# A helical minibinder against ThiS

The target is ThiS, a small bacterial sulfur carrier protein of thiamine biosynthesis. The site covers part of its strand surface, the neighbouring loops and the C-terminal tail.

Target sequence: MNIHVNGEPREVKEGVTIAALIEQIGLDPKKVAVERNREIVPRATLRDVAVEDGDTFEIVHFVGGG

Starting binder, 84 residues: SKPLTEEEGERLLKHMKTAARRARRMVERAKKSGSKEGMEILIEFLDALMKQYKKNVARAPERFKEEMNELLKEFEELKEKLKQ

Predicted starting complex, target first:
Amino acid sequence: MNIHVNGEPREVKEGVTIAALIEQIGLDPKKVAVERNREIVPRATLRDVAVEDGDTFEIVHFVGGG
Amino acid sequence: SKPLTEEEGERLLKHMKTAARRARRMVERAKKSGSKEGMEILIEFLDALMKQYKKNVARAPERFKEEMNELLKEFEELKEKLKQ
Repeated sequence: MNIHVNGEPREVKEGVTIAALIEQIGLDPKKVAVERNREIVPRATLRDVAVEDGDTFEIVHFVGGG
Repeated sequence: SKPLTEEEGERLLKHMKTAARRARRMVERAKKSGSKEGMEILIEFLDALMKQYKKNVARAPERFKEEMNELLKEFEELKEKLKQ
């Protein structure tokens, strides 16, 4: 299925959770703010919510020390 | 801890600019929607982000610090907007 992350198209497997998507991108789900379809996603639900076809994500993360 | 190199400082500045741009859009949308839960989540995220960046900025080469401190001020202003 096809989604957008930070303005870029991305193909992902059906059933993948938002947390799994974040990990596949190389980010830490504990160190992000996630907006899905213009709504902030609670961090506690990231592992429970599946990505849907056509979803648009904005993800901001912070860089750990060195 | 070790001072950041010039390359690490430049990379940090780029990351901070990207984070600021994205955070600004998220804050604007959360305020427009009136989502209290979304705004609370963003406040907590911005607090954590600013704490980490302040540590890294202290280690950055001097020539980057003016711009980095301006971005830290912007993050604080975004957080204050969410509290209004």

Two binder helices form the interface. Helix 1 runs from target V63 in the tail, across V60, to the acidic pair E35 and E58. Helix 2 lies over target I40, P42, V32, A33 and F62. Each variant is built on the baseline, meaning the best design so far, and compared with it. All structures and binding effects here are computed predictions, not experimental measurements.

## The strand face and the contact with target F62

What M26Q+R29T+L49V does to predicted binding is weaken it greatly. In the baseline, binder M26 lies across target A33, E35, I40 and E58 through V60. Binder R29 forms a salt bridge with target E35, and binder L49 rests on target F62. The variant cannot be placed reliably on the target. A polar amide on a largely nonpolar patch and the missing positive charge are both plausible causes, but the effects cannot be separated.

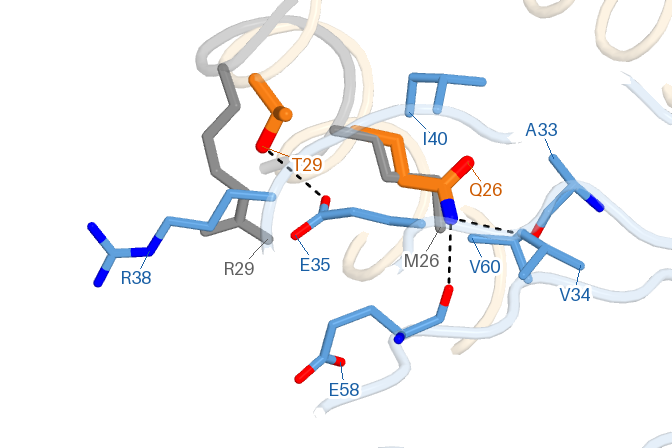
Binder M26Q+R29T near target A33, E35, I40, E58 and V60, with old side chains gray, new ones orange and target residues blue. Dashes in these pictures mark polar contacts in a single prediction; the description keeps to bonds found in a majority of the models.

For M26V+E37Q+L49Y, predicted affinity is down by a wide margin. The short, branched V26 keeps only target E35 and E58, losing A33, I40, I59 and V60. Binder position 37 grazes target P42 either way. Binder Y49 extends beyond target F62 to V60 and H61, hydrogen bonding to the H61 backbone. These additions may fail to offset the lost nonpolar cover at position 26, or the tyrosine may carry its own cost.

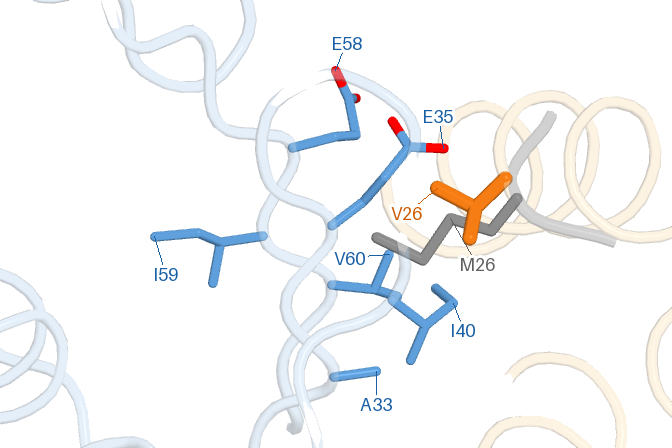
Binder M26V with target A33, E35, I40, E58, I59 and V60.

Think of R29I+L42I+L49A as a large downgrade to modelled binding. Binder I29 touches target E35 and I40. It avoids the arginine's proximity to positively charged target R38 but gives up the salt bridge to E35, which binder R25 takes over. Binder I42 still meets target I40, and binder A49 still meets target F62. With so much retained, the contacts do not explain the size of the drop.

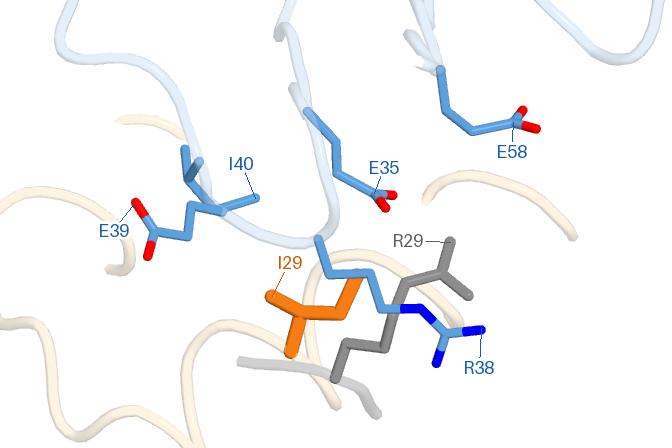
Binder R29I with target E35, R38, I40 and E58.

## The helix 2 face

Introducing I41A+L49E+N56D into the binder sharply lowers its predicted affinity. Baseline I41 covers target I40 and P42, while binder N56 only brushes the target tail. No dependable arrangement emerges for the variant. Alanine presumably leaves the nonpolar patch uncovered, and glutamate at position 49 would put a charge against the ring of target F62.

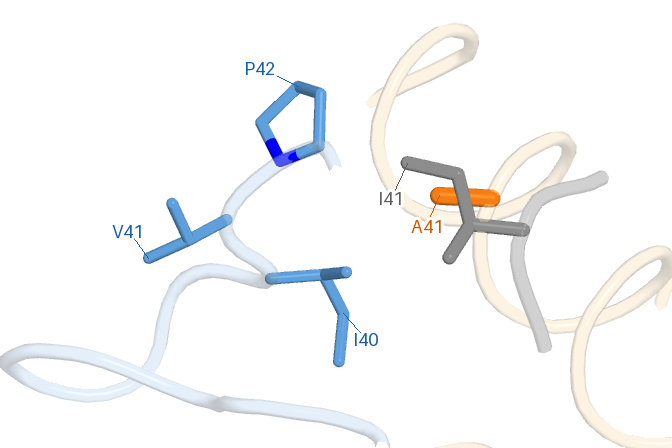
Binder I41A with target I40, V41 and P42.

The R22K+F45S+A48G variant is predicted to bind far less tightly than the baseline. Before mutation, binder R22 lies against target N6 and V60, binder F45 spans target V32, A33 and V60 through F62, and binder A48 touches target F62. The new binding geometry is uncertain. Serine removes a broad aromatic surface and glycine tends to destabilize helices, so either could contribute, as could the lysine.

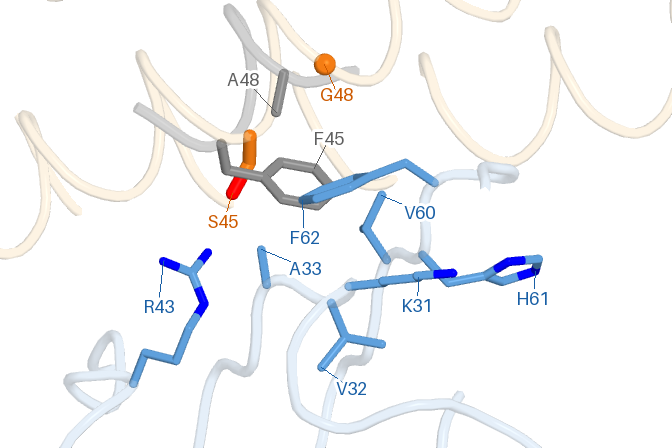
Binder F45S+A48G with target V32, A33, V60, H61 and F62.

What R22Y+F45W+A48I is expected to do to binding is weaken it severely. The same positions now carry bulky aromatic or branched groups, and again the binder has no trustworthy placement. Crowding around target V32, A33 and F62 is a reasonable guess, though no single mutation can be blamed. The starting design remains the baseline.

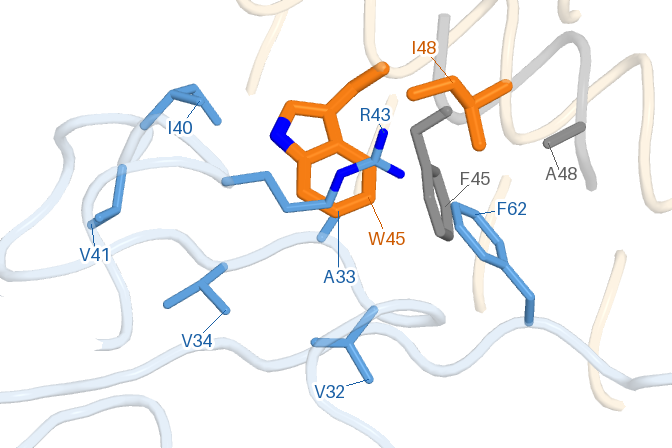
Binder F45W+A48I with target V32, A33, I40, R43 and F62.

## Along the target's tail

For H15N, predicted affinity is up. Binder H15 simply leans on target V63. Asparagine keeps that contact and adds hydrogen bonds to the backbone of target H61 and V63 and to the H61 side chain. Its compact amide can both donate and accept, which likely suits the exposed backbone of an extended tail. Binder F45 loses its contact with target H61, but the net result is favorable, and H15N enters the baseline.

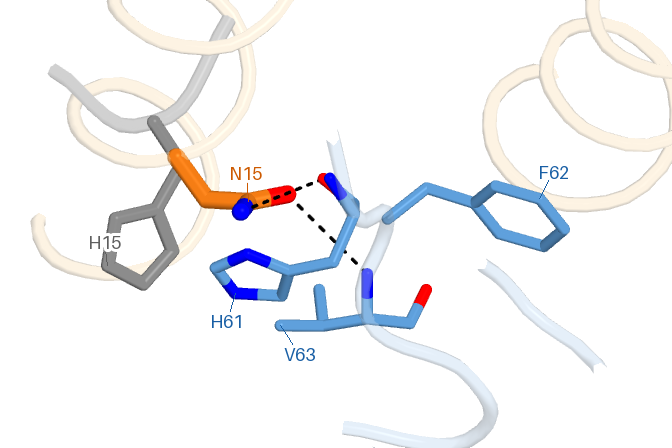
Binder H15N with target H61, F62 and V63.

Think of A48Q+L49A+N56D as an upgrade to predicted binding. Binder Q48 stays on target F62 and reaches farther than alanine, hydrogen bonding to target R43 and the backbone of target K30. Binder A49 also keeps target F62. Binder D56 only skims the tail, giving up the hydrogen bond to the target V63 backbone that N56 makes in the current baseline. Nearby, binder N15 gains target F62 and binder F45 regains target H61.

The glutamine's new bonds are an appealing explanation, but that mutation is not tested alone. L49A also appears in an earlier losing combination, which shows how little a group result says about each member. All three mutations carry forward.

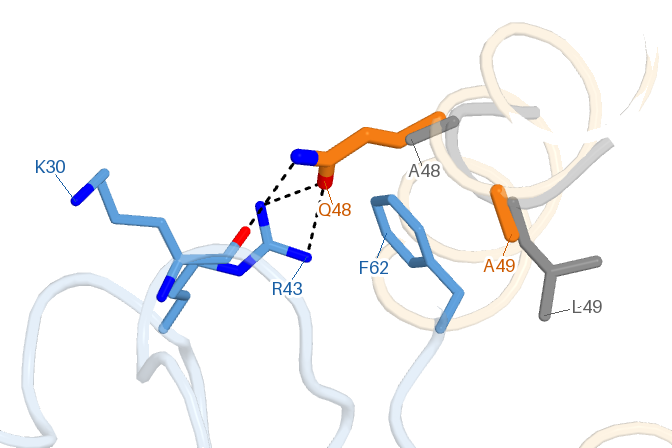
Binder A48Q+L49A with target K30, R43 and F62.

## The patch around target I40

Introducing N15P+M26D+L42E greatly lowers computed affinity, and the binder docks differently. Binder P15 lacks the hydrogen-bonding amide and holds no stable contact. Binder D26 leaves the strand patch for a salt bridge with target K31, while binder E42 leaves target I40 for L27 and H61, hydrogen bonding to the latter. These polar contacts belong to another binding mode and probably reflect disruption of the original one.

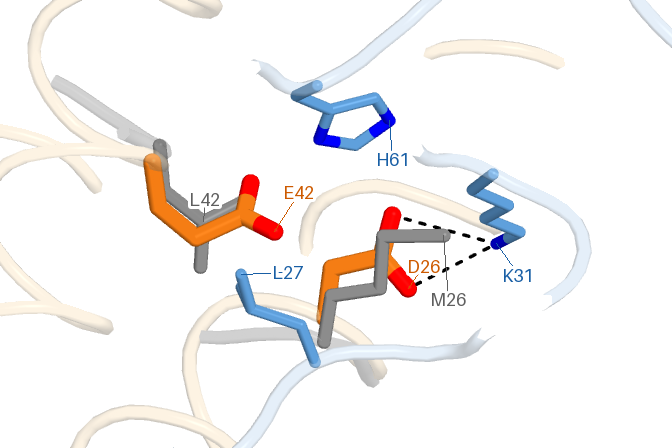
Binder M26D+L42E with target L27, K31 and H61, the old binder overlaid on the new pose.

The complex with the L42E variant is modelled as far less tight than the baseline. Leucine covers target I40, whereas glutamate loses that contact and sits near the like charge of target E35. The binder shifts, and its N15 loses target F62 and V63, including the V63 backbone bond. This mutation alone suffices for a large loss, probably by combining repulsion with poorer hydrophobic packing.

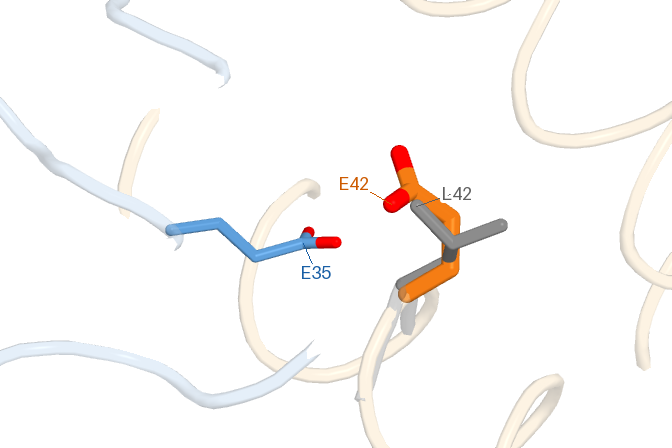
Binder L42E with target E35, the old binder overlaid on the new pose.

What M26L does to predicted binding is leave it about as is. Leucine keeps target E35, I40 and V60 while losing A33, E58 and I59. The earlier valine reaches neither I40 nor V60, so covering those target side chains may be what matters, although that variant has other mutations too. The baseline keeps M26.

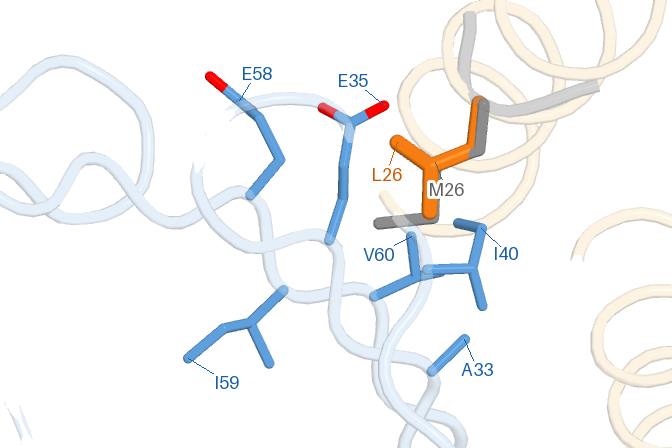
Binder M26L with target A33, E35, I40, E58, I59 and V60.

## The tail and the acidic edge

For Q52K, predicted affinity is down. Both side chains lie against target F62 and G64, and the variant even adds contacts from binder L4 to target G65 and from binder D56 to target G64. The contacts do not account for the loss. One possibility is that lysine brings a charge to a stretch of the target with no acidic side chain to pair with it.

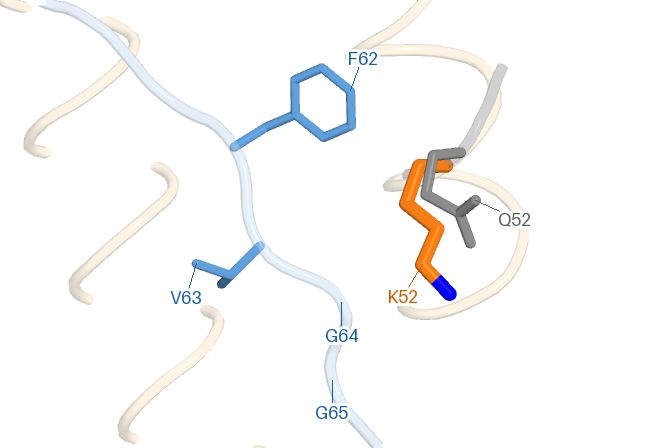
Binder Q52K with target F62, V63, G64 and G65.

Think of N15F as a major downgrade to expected binding. Phenylalanine touches target H61, F62 and V63, but its ring cannot make the asparagine's hydrogen bonds. Binder Q48 also loses its bond to the target K30 backbone. Together with H15N, this suggests that position 15 gains more from well-placed polar groups than from bulk.

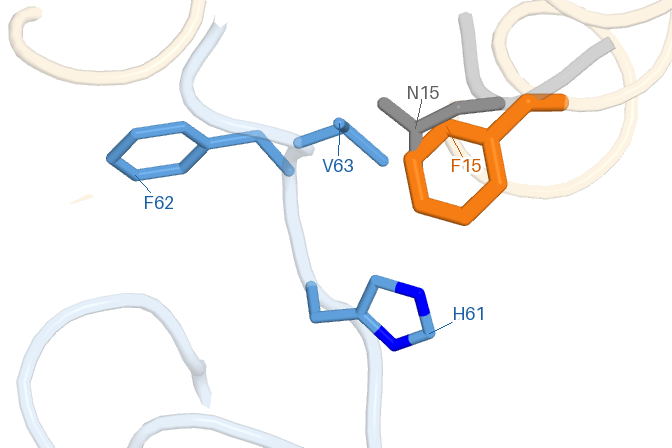
Binder N15F with target H61, F62 and V63.

Introducing R22E+R25K+D56N lowers the binder's predicted affinity. Binder E22 keeps target V60, loses target N6 and brings a negative charge close to target E58. Binder K25 does not maintain the arginine's salt bridge to that same glutamate, perhaps because of its shorter reach. Position 56 stays marginal to the tail, and binder F45 loses target H61. Poorer charge matching around target E58 is the likely cause, though the mutations are not separated.

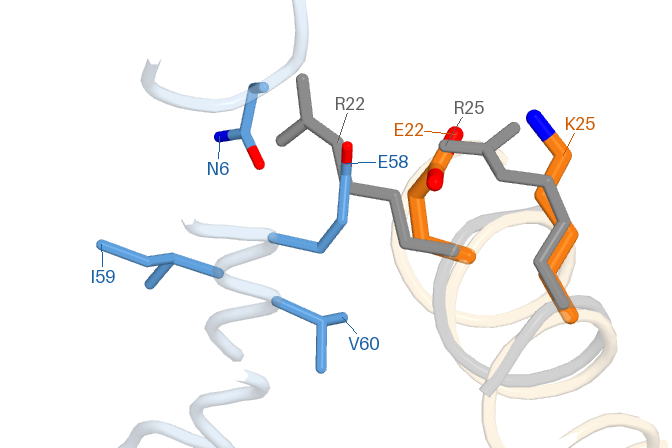
Binder R22E+R25K with target N6, E58, I59 and V60.

## The aromatic centre

The F45I variant is computed to bind much less tightly than the baseline. Isoleucine keeps target V32 and F62 and picks up K31, but no longer reaches A33, V60 or H61. Binder N15 also loses its hydrogen bonds to target H61 and its contact with target F62. A new salt bridge from binder E44 to target R43 does not make up the difference. Hydrophobicity alone seems insufficient here, and the flat ring may help seat the tail against helix 1.

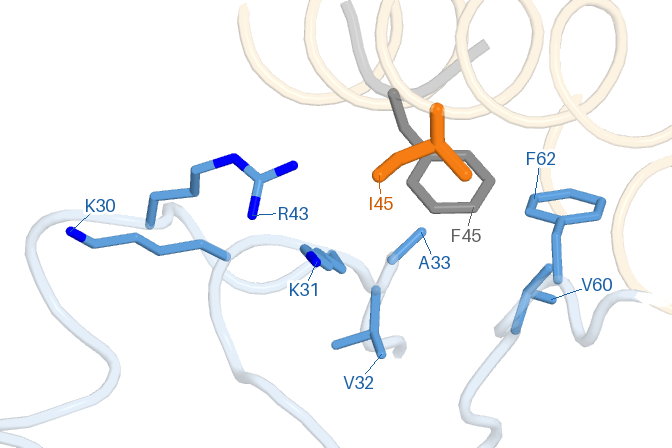
Binder F45I with target K31, V32, A33, R43, V60 and F62.

What A49M does to modelled binding is leave it essentially unchanged. Methionine touches target F62 just as alanine does, while binder R22 loses target V60 and binder F45 loses target H61. The flexible chain apparently fits without finding any new partner. The baseline keeps A49.

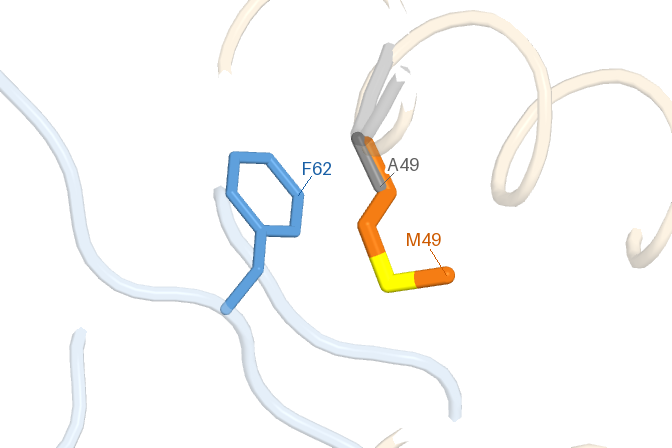
Binder A49M with target F62.

## The whole interface

The best design is H15N+A48Q+L49A+N56D. It has a confidently modelled interface and is predicted to bind far better than the start.

Final binder sequence: SKPLTEEEGERLLKNMKTAARRARRMVERAKKSGSKEGMEILIEFLDQAMKQYKKDVARAPERFKEEMNELLKEFEELKEKLKQ

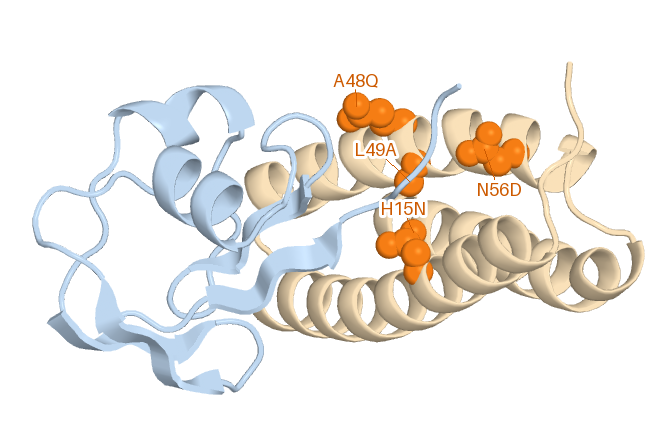
The final complex, with the target pale blue, the binder pale orange and side chains that differ from the start shown as orange spheres.

The predictions favor a nonpolar centre of the right shape. Binder position 45 is best served by phenylalanine, spanning target V32, A33 and V60 through F62. Binder L42 covers target I40, with binder I41 alongside. Position 26 accepts methionine or leucine, both of which reach target I40 and V60, and position 49 accepts alanine or methionine against target F62.

Around that centre, the predictions favor neutral amides. Asparagine at binder position 15, bonding to the tail backbone, has the clearest support. Glutamine is preferred to lysine at 52, and glutamine at 48 links to target K30 and R43, though it is supported only as part of a combination. At the acidic edge, the favored design keeps arginines at 22, 25 and 29, the latter two pairing with target E58 and E35, again on evidence from combined mutations.

The changes to avoid, by these predictions, are an acidic side chain facing target E35 or E58, charge on the patch around target I40, an aromatic ring in place of the amide at binder position 15, and a smaller side chain in place of the ring at 45.